Designing a Nanobody Against a Bacterial Nucleotidyltransferase Domain

The target is a bacterial polymerase beta nucleotidyltransferase domain-containing protein, possibly one domain of it: MLTTHEHKALDTLKNVISKKYKLIDFLIYGSKASGKDTEESDIDIMIELEEEGRNVRWDIYNMVAEINVSYGCVISPILFSRRELEDGPMDESPIYRRIAKEGIRI

The starting binder is a nanobody (VHH) of 117 residues: QVQLQESGGGLVQPGGSLRLSCAASGSVSSIYLMGWYRQAPGKQRELVAAILSDGRLLYADSVKGRFTISRDNAKNTVYLQMNSLKPEDTAVYYCTAVGFQLYKYYWGQGTQVTVSS

Backbone model:
Amino acid sequence: MLTTHEHKALDTLKNVISKKYKLIDFLIYGSKASGKDTEESDIDIMIELEEEGRNVRWDIYNMVAEINVSYGCVISPILFSRRELEDGPMDESPIYRRIAKEGIRI
Amino acid sequence: QVQLQESGGGLVQPGGSLRLSCAASGSVSSIYLMGWYRQAPGKQRELVAAILSDGRLLYADSVKGRFTISRDNAKNTVYLQMNSLKPEDTAVYYCTAVGFQLYKYYWGQGTQVTVSS
Repeated sequence: MLTTHEHKALDTLKNVISKKYKLIDFLIYGSKASGKDTEESDIDIMIELEEEGRNVRWDIYNMVAEINVSYGCVISPILFSRRELEDGPMDESPIYRRIAKEGIRI
Repeated sequence: QVQLQESGGGLVQPGGSLRLSCAASGSVSSIYLMGWYRQAPGKQRELVAAILSDGRLLYADSVKGRFTISRDNAKNTVYLQMNSLKPEDTAVYYCTAVGFQLYKYYWGQGTQVTVSS
């Protein structure tokens, strides 16, 4: 489960992303979502944006890295665009199916 | 895919200095970030310093002005110069790398840093 500190880190990240990009969805998954987390567990999140491309991914990773250093967290994002989820093969990857099953919107 | 080997930890008096090294091997061209996390007993792992693939440096507020991260691209090695060490810096220090295609953390084995009089 997320601590208050981790929740603040994710809220800050969500806000920073939303100021620059059209944020469609933002979920936690993995051990933090299922409550099987330890003190060493990553914070696994899924981010869905309208925008896509290598430069967008780079920018999101930079935002995550800055939040991680500011809050002392280990946030591990996976990034999708709206097009990837709506118009492409509806994500057939094991990771998307896991997120759909386990994800908690925040 | 990425293997990390740390060195340079040890016991030092308050105010002293240590330099940690981390050599990366494997698929090093796919790395987005290399850096150092630390974990003290009973605490969560926290990011101390990182260098991004474009050269940007990040530091936790607790170490700014005292720690310096650097990289030797020819040796695929990152260094953490730790000056003005305090007892609060006592922890296991882990080298980490994060890939660009997947934001997956690779971890070294950790090296103990102990700051004690």

Residues are numbered sequentially along each chain, without an antibody numbering scheme. All structures and binding effects described here come from computation, and none is a laboratory measurement.

The site on the target combines a helical stretch from Arg54 to Val69, a loop containing Cys73 and Val74, and a strand from Ile75 to Pro77. The binder meets the helix with Tyr32 of CDR1, several CDR2 residues and Phe100 of CDR3. Its Tyr103 and Tyr105, also in CDR3, span helix and strand, while framework Tyr37 reaches the loop. Each step mutates the running best, initially the starting binder, and is judged against it.

Step 1. If the binder takes on Gly99Asn, its engagement with the target is predicted to be enhanced. This CDR3 position only grazes target Tyr61, before and after. Elsewhere, binder Ser53 loses contact with target Trp58, and binder Leu58 with target Glu66. The contacts do not explain the gain, although replacing a flexible glycine may steady the loop. Asn99 is carried forward.

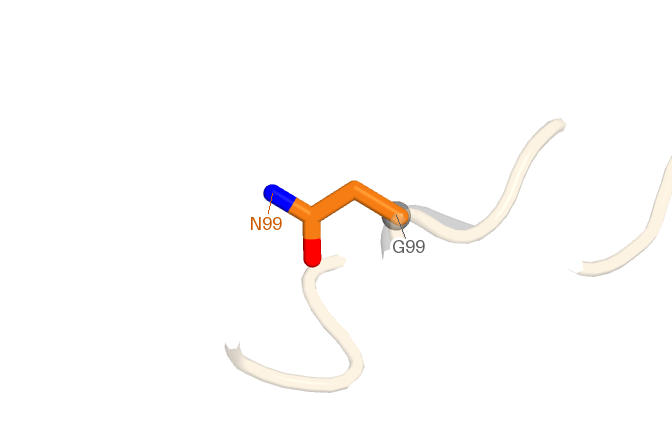
Gly99Asn, with no target residue near enough to draw; in all close-ups the old side chain is gray, the new one orange and target residues blue. The close-ups each come from a single predicted structure, whose polar contacts are dashed; the description keeps to bonds found in a majority of the models.

Step 2. The Leu58Phe, Phe100Glu, Gln101Phe variant shows far poorer predicted binding. In the running best, Leu58 of CDR2 lies against target Ala65 and Val69. Binder Phe100 rests on target Arg54, Arg57, Trp58 and Tyr61, and binder Gln101 makes backbone hydrogen bonds with target Arg57 and Tyr61. The variant cannot be placed reliably on the target, so its contacts are unknown. Losing the ring at 100 is a plausible cause, but the three mutations cannot be separated. None is kept.

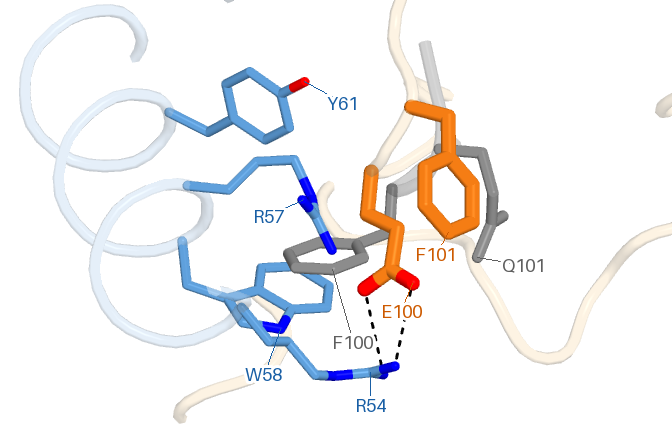
Phe100Glu and Gln101Phe with target Arg54, Arg57, Trp58 and Tyr61.

Step 3. For Tyr32Trp with Tyr103Phe, the prediction is reduced binding. Binder Tyr32 lies against target Trp58 and Tyr61 and hydrogen-bonds to the Tyr61 backbone and to Asn62. Tryptophan gives up those bonds and spreads onto target Asn62 and Ala65. Binder Phe103 keeps the tyrosine's contacts with target Tyr61, Val64 and Pro77. Suspicion therefore falls on the bulkier ring at 32, though it is not tested alone. The running best stands.

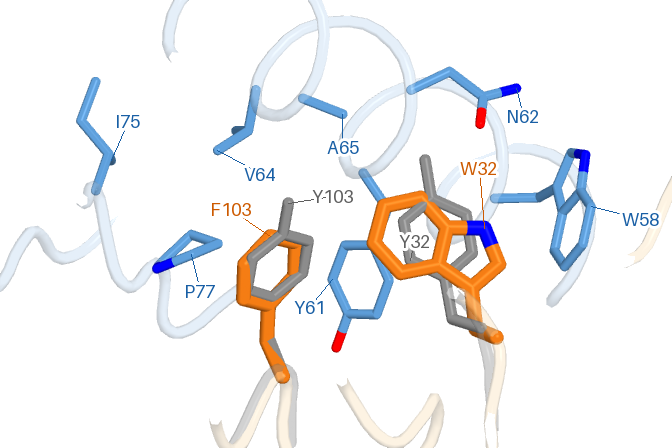
Tyr32Trp and Tyr103Phe with target Trp58, Tyr61, Asn62, Val64, Ala65 and Pro77.

Step 4. Variant Tyr103Ile behaves in the model as a severely compromised binder. Isoleucine still touches target Tyr61 and Pro77, but leaves Val64 for Arg57 and Leu79, and the whole binder shifts. Binder Leu52 and Ser53 gain contacts with the helix, while binder Tyr32 loses its hold on target Tyr61 and its bond to the Asn62 backbone. A short, branched side chain apparently cannot replace the flat ring that fits between helix and strand. The mutation is dropped.

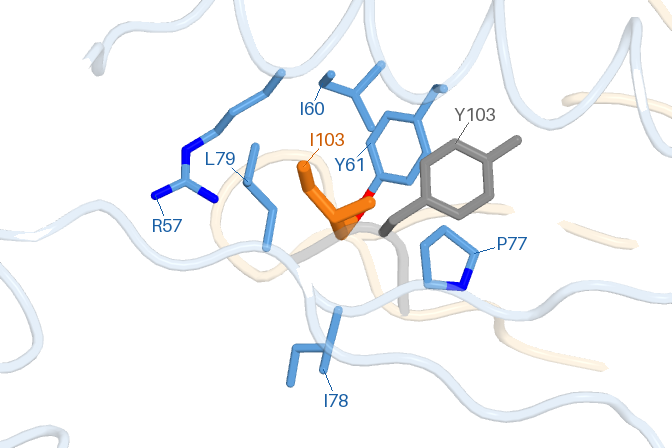
Tyr103Ile, with the old binder laid onto the new pose, beside target Arg57, Ile60, Tyr61, Pro77, Ile78 and Leu79.

Step 5. The predicted affinity of the Leu52Ile, Asp54Glu, Phe100His variant, set against the running best, comes out far behind. In CDR2, Ile52 settles against target Asn62, which leucine only brushed, and Glu54 trades aspartate's contact with target Trp58 for a hydrogen bond to Asn62. Binder His100 keeps the backbone bond to target Tyr61 but packs only against Trp58, and binder Gln101 loses its bond to target Arg57. The smaller, more polar ring probably covers this patch poorly, although the CDR2 mutations may contribute. All three are discarded.

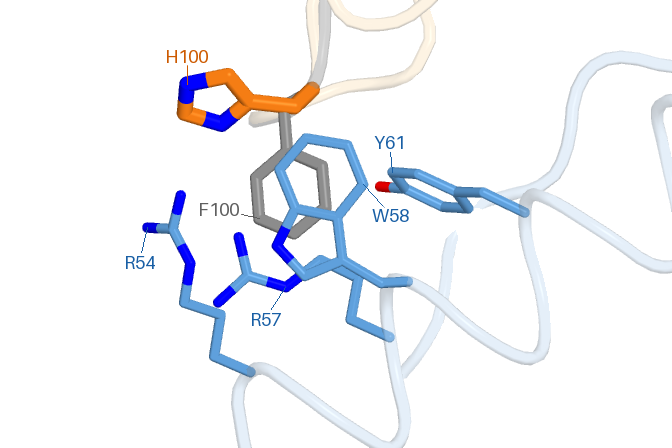
Phe100His with target Arg54, Arg57, Trp58 and Tyr61.

Step 6. With Arg56Lys, Gln101Arg and Leu102Thr, predicted binding deteriorates relative to the running best. Lys56 in CDR2 preserves the salt bridge to target Glu66, and binder Thr102 is as marginal to target Tyr61 and Pro77 as leucine was. Binder Arg101 keeps the backbone bond to target Arg57 but loses the one to Tyr61. It also brings positive charge toward an arginine-bearing part of the helix, which may be unfavorable. The variant is set aside.

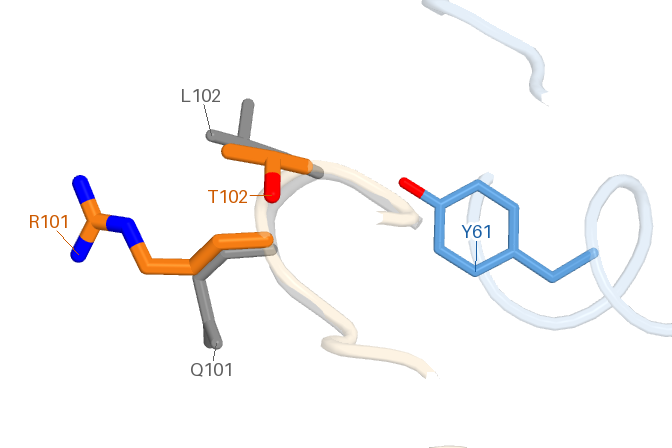
Gln101Arg and Leu102Thr with target Tyr61.

Step 7. If the binder takes on Arg56Lys alone, its engagement with the target is expected to be roughly preserved. Either positive side chain forms the salt bridge with target Glu66. This suggests that the loss in step 6 arises at binder position 101 or 102. Lysine offers no clear advantage, so Arg56 stays.

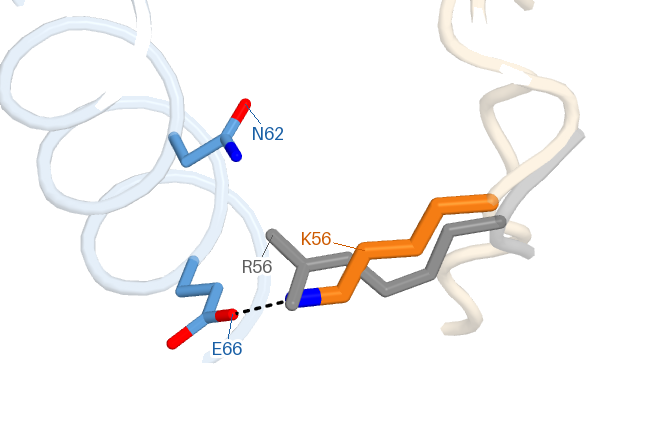
Arg56Lys with target Asn62 and Glu66.

Step 8. The Leu102Phe, Tyr103Leu variant shows much poorer computed binding. Binder Leu103 leaves target Val64 and lies against Ile60, Tyr61, Pro77 and Leu79, while the backbone of binder Phe102 pairs with that of target Leu79. The binder shifts, gaining contacts through its Met34, Tyr37 and Ile51 but losing the hydrogen bonds of its Tyr32. The resemblance to step 4 points to the missing ring at 103, though Phe102 may share responsibility. Neither mutation is kept.

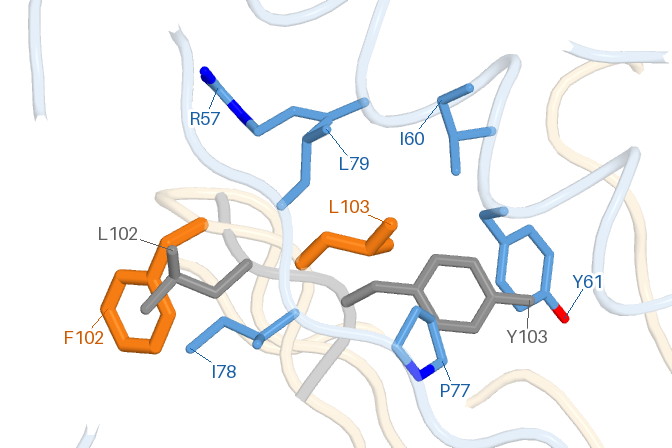
Leu102Phe and Tyr103Leu, with the old binder laid onto the new pose, beside target Arg57, Ile60, Tyr61, Pro77, Ile78 and Leu79.

Step 9. For Arg56Asn with Phe100Glu, the prediction is greatly reduced binding. Binder Asn56 loses the salt bridge to target Glu66 and finds no stable partner. Binder Glu100 forms salt bridges with target Arg54 and Arg57 and a hydrogen bond with Trp58, but no longer packs against Tyr61. Binder Gln101 also loses its bond to target Arg57. Charge pairs at a protein surface must compete with water, and these evidently do not repay the combined loss of the ring and the original salt bridge. The running best is unchanged.

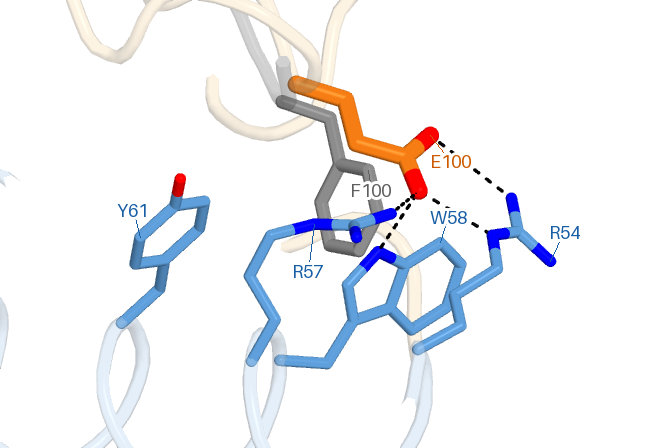
Phe100Glu with target Arg54, Arg57, Trp58 and Tyr61.

Step 10. Variant Tyr32Phe, Leu52Ile behaves in the model as an improved binder. Binder Phe32 forgoes the tyrosine's hydrogen bonds and lies against target Trp58, Tyr61 and Asn62. Binder Ile52 now packs against target Trp58, and binder Arg56 gains a hydrogen bond to target Asn62, while binder Leu58 leaves target Val69. More nonpolar cover for Trp58 may explain the gain, but neither mutation can take sole credit. Since the hydroxyl at 32 is dispensable here, size becomes the likelier problem in step 3. Both mutations are carried forward.

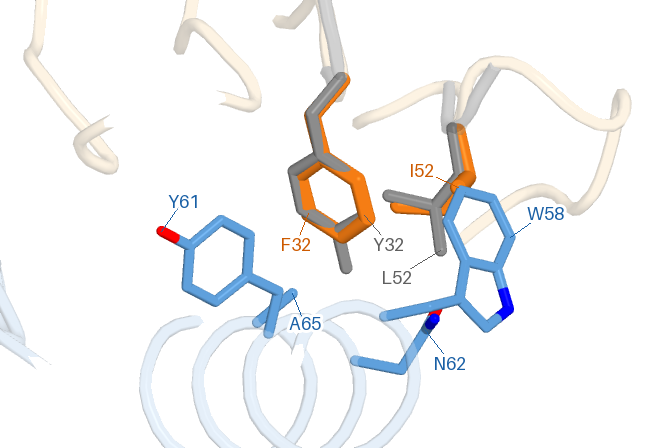
Tyr32Phe and Leu52Ile with target Trp58, Tyr61, Asn62 and Ala65.

Step 11. The predicted affinity of the Arg56Lys, Tyr59Ser, Phe100Met variant comes out behind that of the running best. Binder Lys56 keeps the salt bridge to target Glu66 but lacks arginine's new bond to Asn62. Position 59 in CDR2 only skims target Val69 with either side chain. Binder Met100 retains target Arg57, Trp58 and Tyr61 but loses Arg54. A flexible nonpolar chain may be only a partial substitute for the ring, though the other mutations could also matter. None is retained.

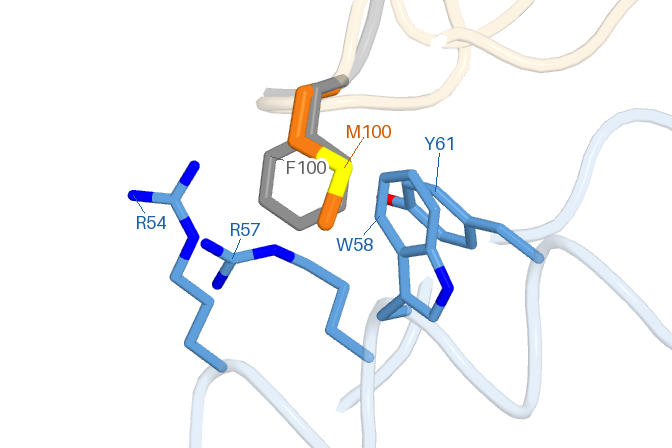
Phe100Met with target Arg54, Arg57, Trp58 and Tyr61.

Step 12. With Gln101Leu and Tyr105Phe, predicted binding deteriorates sharply. Binder Leu101 loses the backbone bond to target Arg57. Binder Phe105 still rests on target Val74 and Ser76, but loses contact with Ile75 and both hydrogen bonds, to Asn68 and to the Ile75 backbone. The tyrosine hydroxyl seems to tie the binder to helix and strand together, although its removal is not tested apart from Leu101. Both mutations are dropped.

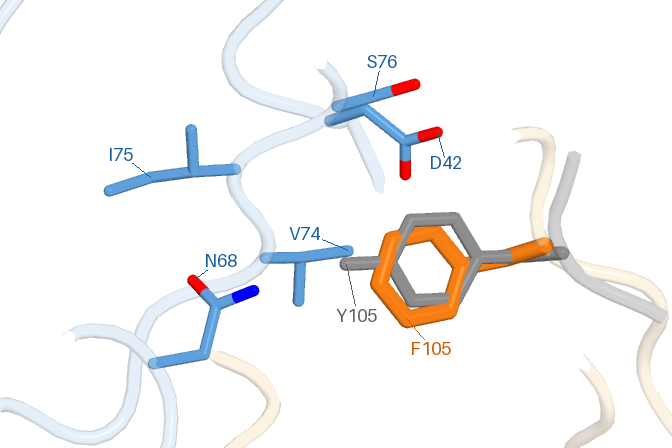
Tyr105Phe with target Asp42, Asn68, Val74, Ile75 and Ser76.

Step 13. If the binder takes on Leu102Asn, its predicted engagement with the target is essentially preserved. Both side chains make only glancing contact with target Tyr61 and Pro77, which probably explains why a polar residue serves about as well as a nonpolar one. The running best keeps Leu102.

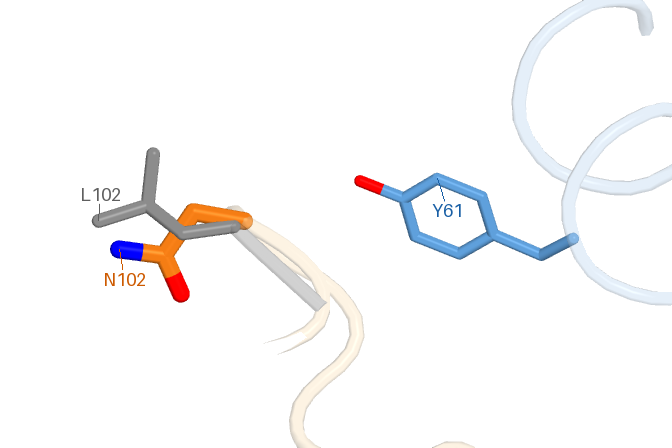
Leu102Asn with target Tyr61.

Step 14. The Phe100Trp, Tyr103Trp variant shows far poorer modelled binding. Binder Trp100 keeps target Arg57 and Trp58 but no longer packs against Arg54 or Tyr61. Binder Trp103 extends to target Ala65 and Ser76 and hydrogen-bonds to the Ile75 backbone, while framework Trp107 loses target Val74. One or both larger rings may fit badly, and the added contacts at 103 do not rescue the pair. The variant is discarded.

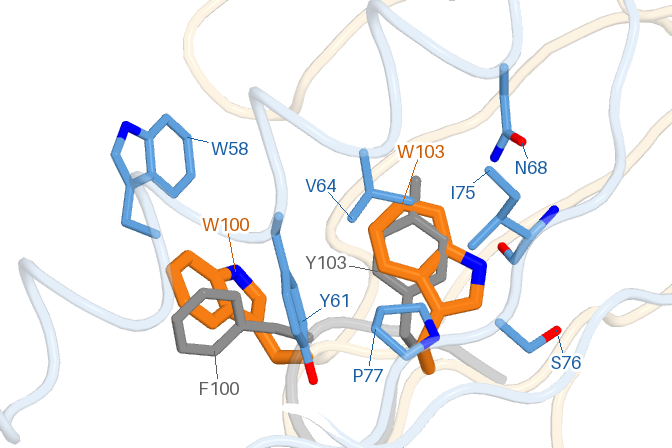
Phe100Trp and Tyr103Trp with target Trp58, Tyr61, Val64, Ile75, Ser76 and Pro77.

Step 15. For Val98Ile, Leu102Gly and Tyr103Phe together, the prediction is enhanced binding. Position 98 of CDR3 has no persistent target contact, and binder Gly102 remains peripheral. Binder Phe103 keeps target Tyr61, Val64 and Pro77 and adds a backbone bond to Tyr61. Farther away, framework Arg45 gains a salt bridge with target Asp42 and a bond to the Glu40 backbone. The mutations may let CDR3 seat differently, but their contributions cannot be separated. All three are carried forward.

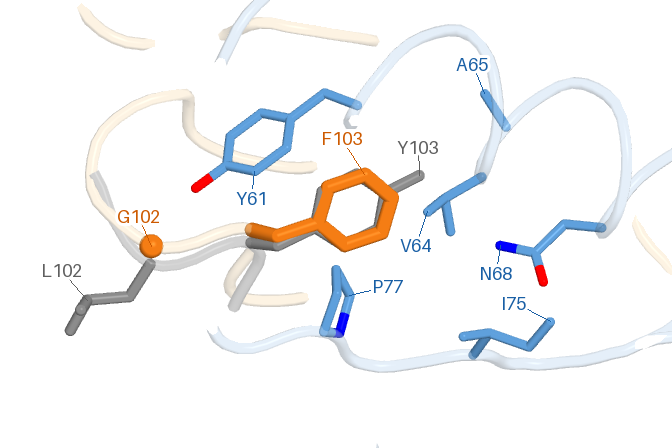
Leu102Gly and Tyr103Phe with target Tyr61, Val64, Ala65, Asn68, Ile75 and Pro77.

Step 16. Variant Gln101Glu behaves in the model as a binder about equivalent to the running best. Its backbone bond to target Arg57 persists, while binder Phe103 loses its bond to target Tyr61. The negative charge forms no salt bridge with the target's arginines, which may be why it adds nothing. Gln101 stays.

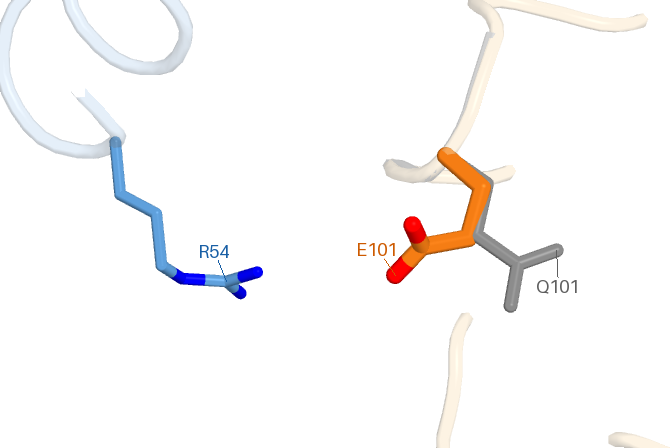
Gln101Glu with target Arg54.

The best design overall comes from step 15 and carries Tyr32Phe, Leu52Ile, Val98Ile, Gly99Asn, Leu102Gly and Tyr103Phe. It is predicted to bind far better than the starting nanobody, with a confidently modelled interface.

Its sequence is: QVQLQESGGGLVQPGGSLRLSCAASGSVSSIFLMGWYRQAPGKQRELVAAIISDGRLLYADSVKGRFTISRDNAKNTVYLQMNSLKPEDTAVYYCTAINFQGFKYYWGQGTQVTVSS

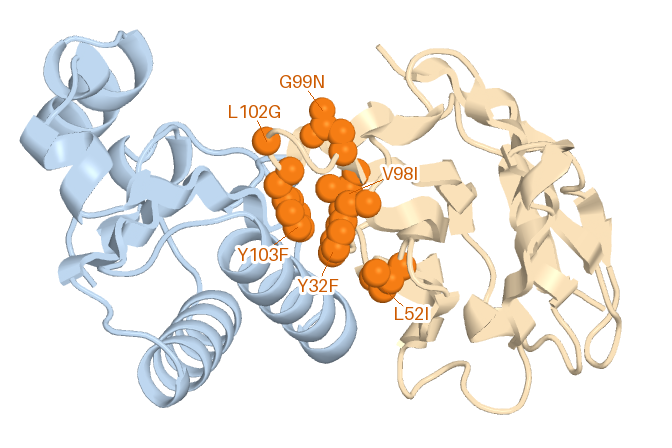
The final complex, with the target pale blue, the binder pale orange and side chains that differ from the start shown as orange spheres.

The predictions favor a binder that surrounds target Trp58 and Tyr61 with medium-sized aromatic rings. Phenylalanine suits binder position 32, with isoleucine at 52 also covering Trp58. At 100, phenylalanine spans both target rings and the neighboring arginines, and every variant replacing it fares worse, though always alongside other mutations. Position 103 favors phenylalanine or tyrosine against target Tyr61, Val64 and Pro77.

Around this core, the predictions favor specific polar partners: tyrosine at binder 105 for target Asn68 and the Ile75 backbone, and a positive residue at 56 near target Asn62 and Glu66. Framework Tyr37 and Arg45 extend the interface onto the target's loops. Asparagine is preferred to glycine at binder 99, position 101 accepts glutamine or glutamate, and 102 tolerates leucine, asparagine or glycine. The choices to avoid are aliphatic side chains at 103 and, on the evidence of combined mutations, tryptophan at 32, 100 or 103, polar or charged residues at 100, and removal of the hydroxyl at 105.